# Editing an antibody Fv against gacD

The target is Rho GTPase-activating protein gacD from Dictyostelium discoideum.

Target sequence (residues unprefixed): APFSSATLSFINIFKIITALKKTNAIETEGLFRVNGNAESVRSLWLMLNNVQEAIPVDGNSSAHDLAGLLKLYLRESKFPLVPLELFTSPAVPATIDEARVFVEEKLPTENVRVLSYLIEYLEQVSLKSSINKMNPIGLGVCFAPNILRSVNTNPSNPQFQVHMTNIQSHCNFITLLIENRLKIF

Starting Fv (heavy chain H:, light chain L:, each numbered sequentially): VH: EVQLVESGGGVVQPGRSLRLSCSASGFTFSDFAMSWVRQAPGKGLEWVAYISGDGDSTWYPDSVKGRFTISRDNSKNTLFLQMDSLRPEDTGVYFCARDTPHWNGLSYFDYWGQGTPVTVSS VL: DIQMTQSPSSLSASVGDRVTITCRASQDISDMLTWYQQTPGKAPKLLIYTASRLQSGVPSRFSGSGSGTDYTFTISSLQPEDIATYYCQQYWSSPWTFGQGTKLQIT

Folding the sequences together gives this model.
Amino acid sequence: APFSSATLSFINIFKIITALKKTNAIETEGLFRVNGNAESVRSLWLMLNNVQEAIPVDGNSSAHDLAGLLKLYLRESKFPLVPLELFTSPAVPATIDEARVFVEEKLPTENVRVLSYLIEYLEQVSLKSSINKMNPIGLGVCFAPNILRSVNTNPSNPQFQVHMTNIQSHCNFITLLIENRLKIF
Amino acid sequence: EVQLVESGGGVVQPGRSLRLSCSASGFTFSDFAMSWVRQAPGKGLEWVAYISGDGDSTWYPDSVKGRFTISRDNSKNTLFLQMDSLRPEDTGVYFCARDTPHWNGLSYFDYWGQGTPVTVSS
Amino acid sequence: DIQMTQSPSSLSASVGDRVTITCRASQDISDMLTWYQQTPGKAPKLLIYTASRLQSGVPSRFSGSGSGTDYTFTISSLQPEDIATYYCQQYWSSPWTFGQGTKLQIT
């Protein structure tokens, strides 16, 4: 089952990122782009949701499995970290000023806290791009569909179809956040 | 051991409908997004439908949007493509393809079925 | 839509030759590019993803490179079993589009 009906749990995001840091995942080529083992990722997710235990950080968990867990956790939340319905018809922030206004005025405070923490880690990953090959654009592509989601999941809804055709703008928004974290948060 | 087997292709007249099925085995079906990709005779490949692992997200190119409907039954490890209002330009071999794990939201295809032929002609 | 243009459309080469196929995107796709091999009468097979990463089980004579809009697929020493049509595909932006294909034949 997904999270409870509330926003993403900060503690679980913290646990996953802590595990990524402890395994030195930041030096892994293709982090977040290369798939982990899907069965392993699902097992970690079930452990996280059903047993409030620390995530194993020893040699049994690959960096790609932990990276997949972070993306799966964002994807499987009942409510998205950034609901697409908060963009006014259908403007996705495209400038630093627009993003700052969105974060300050539109996104709920708890979502901002989680998003800020996540973006901080992605910024750290991008600063090691000479080793891991993951620049802000690459991270934006990998994370946008998991962070930016519609609460309405009915595929016959015309608004849903418009959101799907805007996926490049969603990637650009996450890229903008990573590249300009200190100016936006 | 990943296997994808398509069925349901055939010859139909323009304006008619056809329903393709794809049976999946050798992996946890619900963890993966799935796509349909077609290939007209002697032509290249065209992506025609995407569905997320949970079935909540679907995507289509403009060429088939409104006419094709992708769906899945995760309890039976089966992917479907309902093709309505078929046109001669829909003629081709239709491949069932395993996409990325559904939490990626990206679309490239690591395993493909053998394909099922569809011919739309009068 | 992002257009993918492969060059050449066909080529002939001898066993042992180095073969190079290019793929150009109509806009920057940030390495979100795959290469597929399709032998006649068969389904496509994934060779390379993320522009340069070799899929498991694919021989090391296959490689990919490039960035931005310009990408290259290379077979370092052509083998008889490499007779196929090769396709690139971008997965940066929906709809995910393929190149028109490059038919490789052996002389």

Every structure and outcome here is a computed prediction, with nothing measured in a lab.

## H:leucine 106 to isoleucine

H:Leu106 sits in CDR-H3, with no reliable contacts because the starting Fv cannot be placed confidently. What is the verdict on isoleucine?

Predicted neutral, so the start remains the running best. Moving the side chain's branch point leaves the placement uncertain.

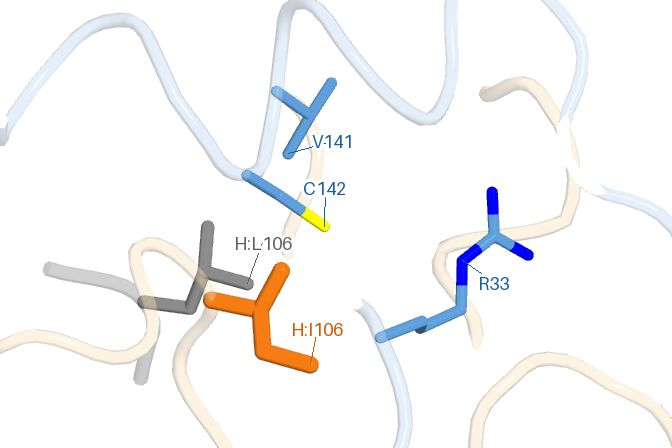
H:leucine 106 to isoleucine, old side chain gray and new orange, with target Arg33, Val141 and Cys142 in blue. In every panel, a dashed line is a polar contact in that particular model; the text counts only contacts that most of the models share.

## H:asparagine 104 to glutamate

H:Asn104, also in CDR-H3, likewise has no dependable partner. What is glutamate expected to do to binding?

Enhance it greatly, and this mutant becomes the running best. The Fv now settles, with H:Glu104 against Asn35 and salt-bridged to Lys71. That charge pair probably anchors the loop.

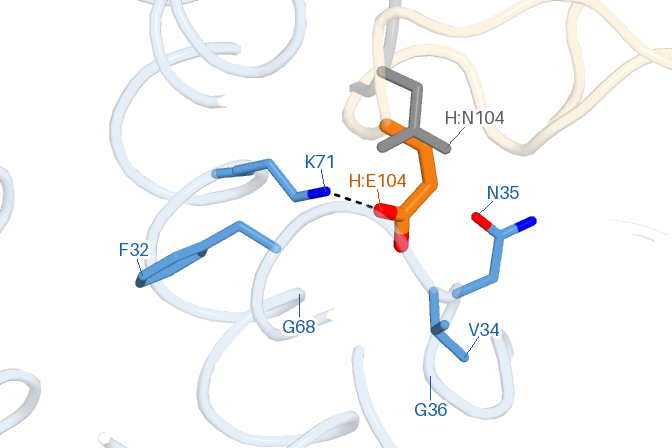
H:asparagine 104 to glutamate, with target Asn35 and Lys71.

## H:aspartate 31 to glutamate

H:Asp31 in CDR-H1 forms a salt bridge with Arg42. Is glutamate likely to reinforce the interaction?

No, it is predicted to undermine it badly, and the edit is dropped. The model no longer finds a trustworthy arrangement. Since the charge is unchanged, the extra length may be at fault.

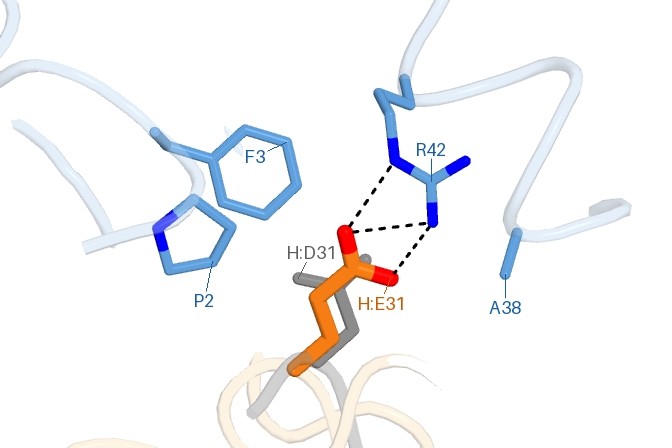
H:aspartate 31 to glutamate, with target Ala38 and Arg42.

## H:serine 52 to aspartate and H:histidine 102 to glutamine

H:Ser52 in CDR-H2 grazes Arg75. H:His102 in CDR-H3 meets Arg75 through packing and a backbone hydrogen bond, and hydrogen-bonds to Glu76. Is binding gained or reduced with both edits?

Sharply reduced in the prediction, and neither is kept. The docking becomes uncertain. Losing histidine's contacts could explain this, but either edit may be responsible.

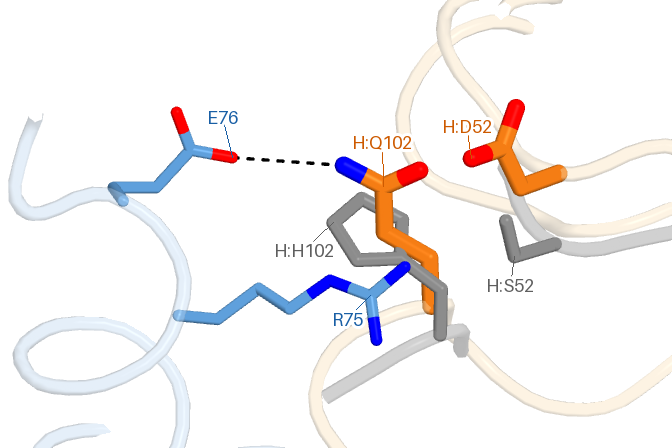
H:serine 52 to aspartate and H:histidine 102 to glutamine, with target Arg75 and Glu76.

## H:phenylalanine 32 to tryptophan and L:serine 94 to tyrosine

H:Phe32 in CDR-H1 rests on Ala38, while L:Ser94 in CDR-L3 has no consistent partner. Is this double mutant worth pursuing?

Yes, it is predicted to bind better and becomes the running best. H:Trp32 still covers Ala38, and L:Tyr94 reaches Ile167. The larger side chains may bury more nonpolar surface, though neither earns separate credit.

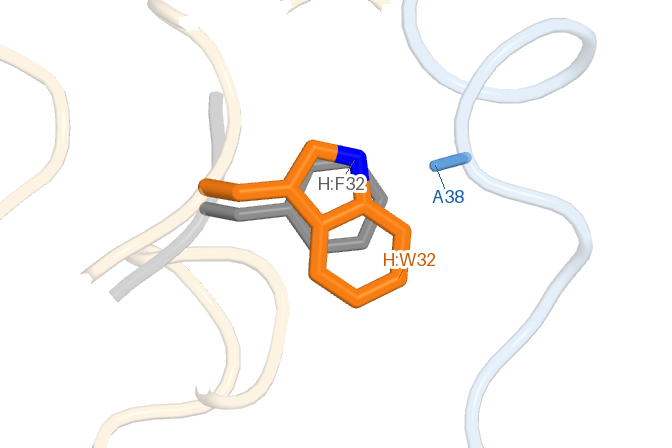
H:phenylalanine 32 to tryptophan, with target Ala38.

## L:threonine 50 to asparagine

L:Thr50 in CDR-L2 lies against Arg33. Is predicted binding up, down or flat with asparagine?

Flat, so threonine stays. L:Asn50 keeps the packing and adds a hydrogen bond to Arg33. Elsewhere, H:Ser52 hydrogen-bonds to Arg75, H:Thr58 to Asn157, and H:Lys65 meets Thr165. The new bonds may merely replace bonds to water.

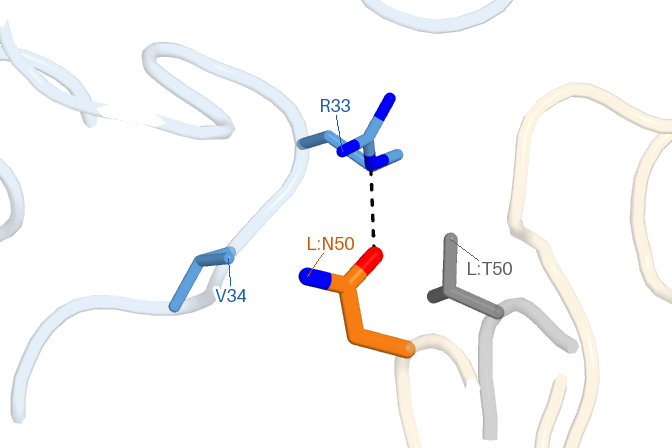
L:threonine 50 to asparagine, with target Arg33 and Val34.

## H:histidine 102 to valine

H:His102 engages both Arg75 and Glu76. What is the verdict on valine?

Predicted to be strongly detrimental, so histidine stays. The Fv loses its well-defined position. Valine has neither a flat ring to lay against arginine nor a polar group for glutamate, and both may matter.

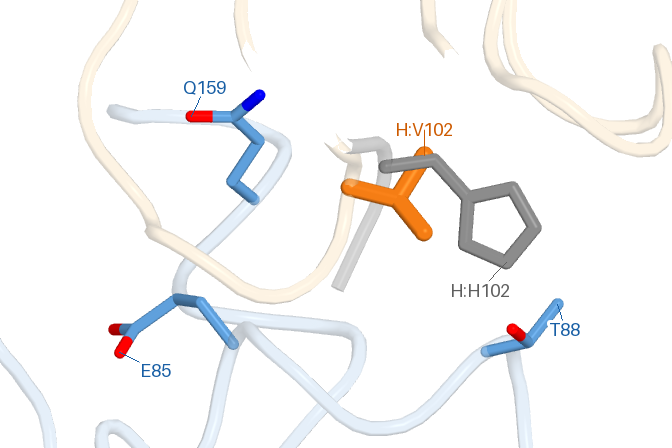
H:histidine 102 to valine, the old binder overlaid on the new pose, with target Glu85, Thr88 and Gln159.

## H:serine 57 to asparagine

H:Ser57 in CDR-H2 only brushes Arg75 and Phe160. What effect should asparagine have?

It is expected to diminish binding and is set aside. Yet H:Asn57 hydrogen-bonds to Arg75 and leans on Phe160, while H:Asp31 no longer sits near the like-charged Glu76. These contacts do not explain the decline.

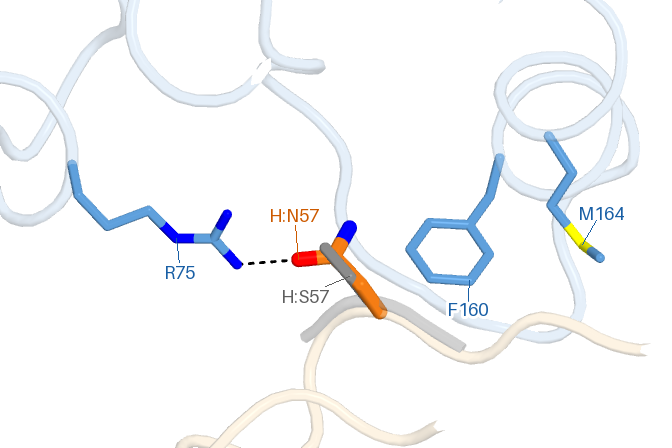
H:serine 57 to asparagine, with target Arg75, Phe160 and Met164.

## L:threonine 50 to aspartate

L:Thr50 still offers Arg33 only packing. Is aspartate likely to reinforce the interaction?

Yes, the prediction has it reinforced, making this the running best. L:Asp50 retains the packing and adds a salt bridge to Arg33. Similarly sized asparagine makes no clear difference, so charge is the likely cause.

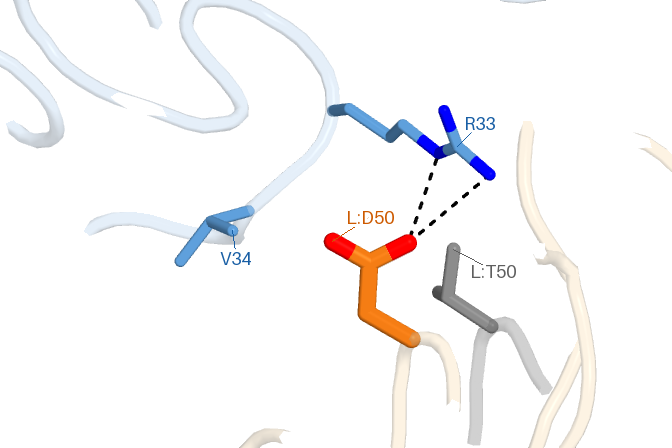
L:threonine 50 to aspartate, with target Arg33 and Val34.

## H:tryptophan 32 to glutamine

H:Trp32 covers Ala38. Is binding gained or reduced with glutamine?

Modelled binding is greatly reduced, and tryptophan stays. No reliable complex emerges. Both phenylalanine and tryptophan support one, suggesting that this nonpolar spot prefers an aromatic face to a flexible amide.

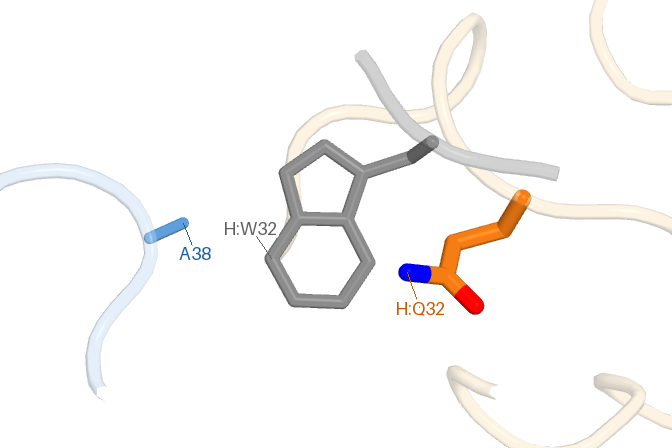
H:tryptophan 32 to glutamine, with target Ala38.

## H:aspartate 54 to threonine

H:Asp54 in CDR-H2 makes no lasting contact with the target. Is the threonine mutant worth pursuing?

Yes, it is computed to bind better and becomes the running best. H:Thr54 also lacks a steady partner, but H:Asp56 gains a salt bridge to Arg75. H:His102 gains packing against Glu76 while losing its backbone bond to Arg75. The benefit seems indirect: removing a neighboring negative charge may let H:Asp56 reposition.

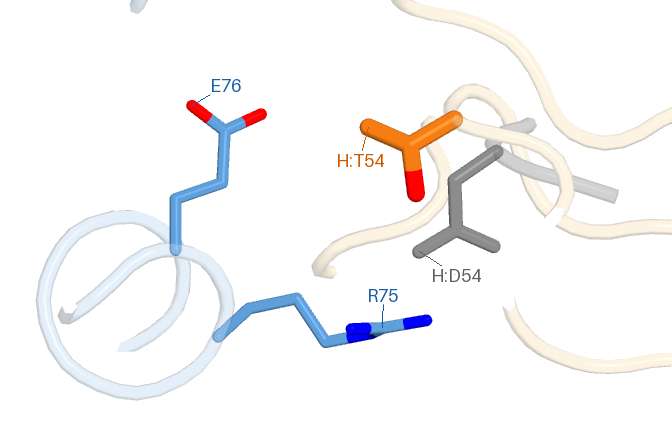
H:aspartate 54 to threonine, with target Arg75 and Glu76.

## H:glutamate 104 to aspartate

H:Glu104 touches Asn35 and pairs with Lys71. Is predicted binding up, down or flat with aspartate?

Far down, so glutamate stays. H:Asp104 keeps both contacts and even hydrogen-bonds to Asn35. Despite some new packing elsewhere, however, H:Trp32 loses its packing against Ala38, H:His102 against Glu76, and H:Trp103 against Arg75, while H:Asp31 approaches the like-charged Glu39. The shorter acid may keep its bridge by pulling the interface out of register.

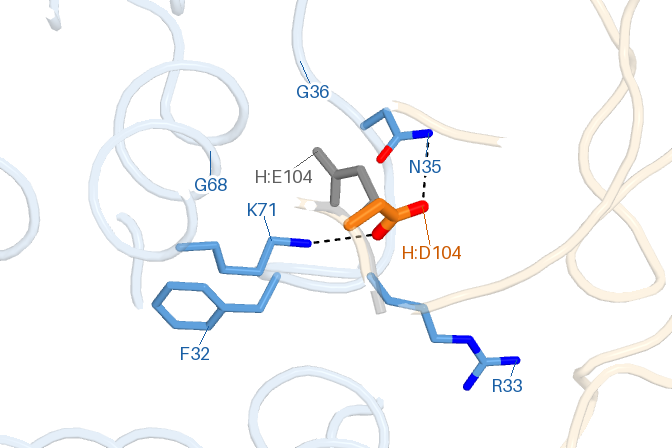
H:glutamate 104 to aspartate, with target Asn35 and Lys71.

## H:serine 57 to lysine and L:arginine 53 to methionine

H:Ser57 skims Arg75, while L:Arg53 in CDR-L2 forms a salt bridge with Glu29 and rests on Val34. What is the verdict on this pair of edits?

Predicted to be very detrimental, and both are dropped. H:Lys57 presses against Pro145 and hydrogen-bonds to its backbone, but L:Met53 holds neither former partner. H:Thr54 and H:Thr58 gain hydrogen bonds, while H:His102 loses packing against Glu76. The missing salt bridge is a plausible cause, though lysine's bulk may contribute.

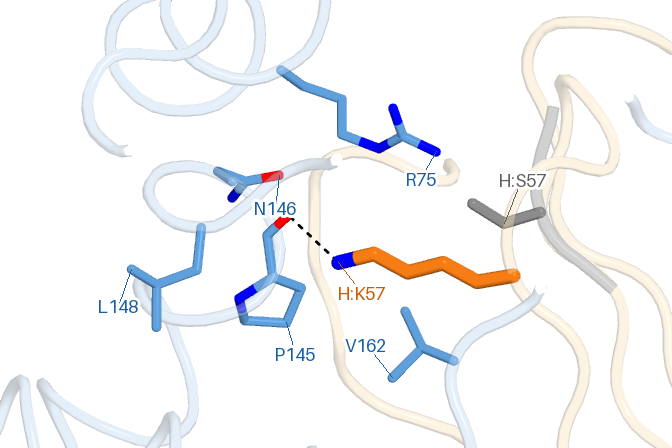
H:serine 57 to lysine, with target Arg75, Pro145 and Asn146.

## H:proline 101 to leucine and H:tyrosine 108 to asparagine

In CDR-H3, H:Pro101 sits against Ala38 and H:Tyr108 hydrogen-bonds to Asn35. What effect should these edits have together?

They are expected to diminish binding severely, and neither is kept. The Fv shifts, with H:Leu101 meeting Arg33 and H:Asn108 just grazing it. H:Thr28 gains Arg42 and H:Trp32 trades Ala38 for Asn35, but H:Asp56 loses its Arg75 bridge and H:His102 its Glu76 hydrogen bond. Proline's rigidity, tyrosine's reach or both may hold the loop in place.

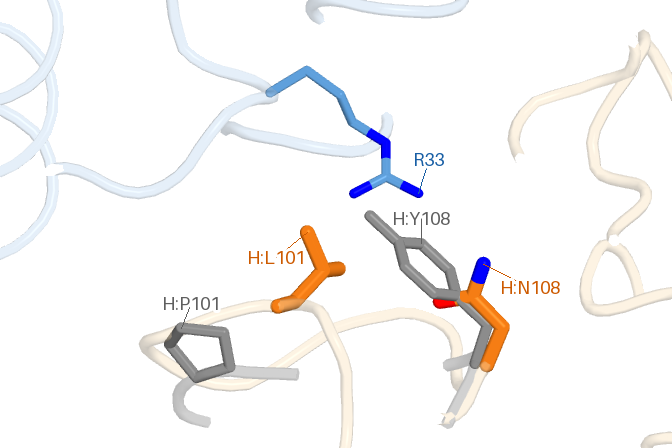
H:proline 101 to leucine and H:tyrosine 108 to asparagine, the old binder overlaid on the new pose, with target Arg33.

## What does gacD want from a binder?

The overall best carries H:Trp32, H:Thr54, H:Glu104, L:Asp50 and L:Tyr94. It has a confidently modelled interface and is predicted to bind far better than the start.

Final Fv: VH: EVQLVESGGGVVQPGRSLRLSCSASGFTFSDWAMSWVRQAPGKGLEWVAYISGTGDSTWYPDSVKGRFTISRDNSKNTLFLQMDSLRPEDTGVYFCARDTPHWEGLSYFDYWGQGTPVTVSS VL: DIQMTQSPSSLSASVGDRVTITCRASQDISDMLTWYQQTPGKAPKLLIYDASRLQSGVPSRFSGSGSGTDYTFTISSLQPEDIATYYCQQYWSYPWTFGQGTKLQIT

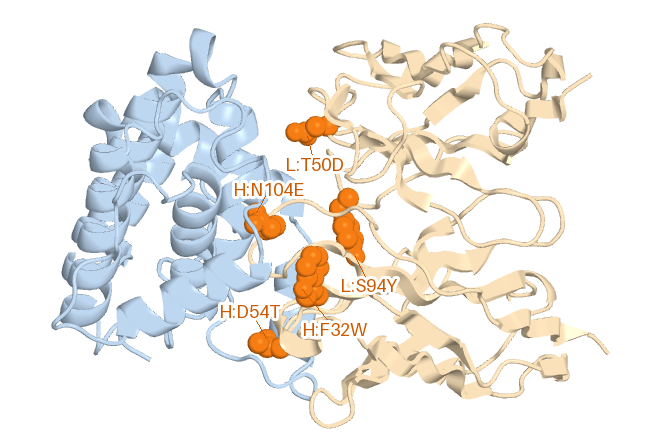
The final complex, target pale blue and binder pale orange, with side chains that differ from the start as orange spheres.

The predictions favor acids of suitable length facing the target's basic residues: glutamate at H:104 for Lys71, and aspartate at H:31 for Arg42 and at L:50 for Arg33. H:Asp56 adds a bridge to Arg75, and L:Arg53 complements Glu29.

They also favor an aromatic ring at H:32 over Ala38, and histidine at H:102 beside Arg75 and Glu76. H:Trp103, never edited, packs broadly against Val41, Leu72 and their neighbors, while H:Trp59, L:Trp92 and L:Tyr94 together cover Ile137, Val141, Met164 and Ile167. CDR-H2 fares best with small serine at H:57 and neutral threonine at H:54.

The predictions argue against swapping acid lengths at H:31 or H:104, removing the rings at H:32 or H:102, or replacing H:Pro101 and H:Tyr108 together. An added hydrogen bond alone is no assurance of better predicted binding.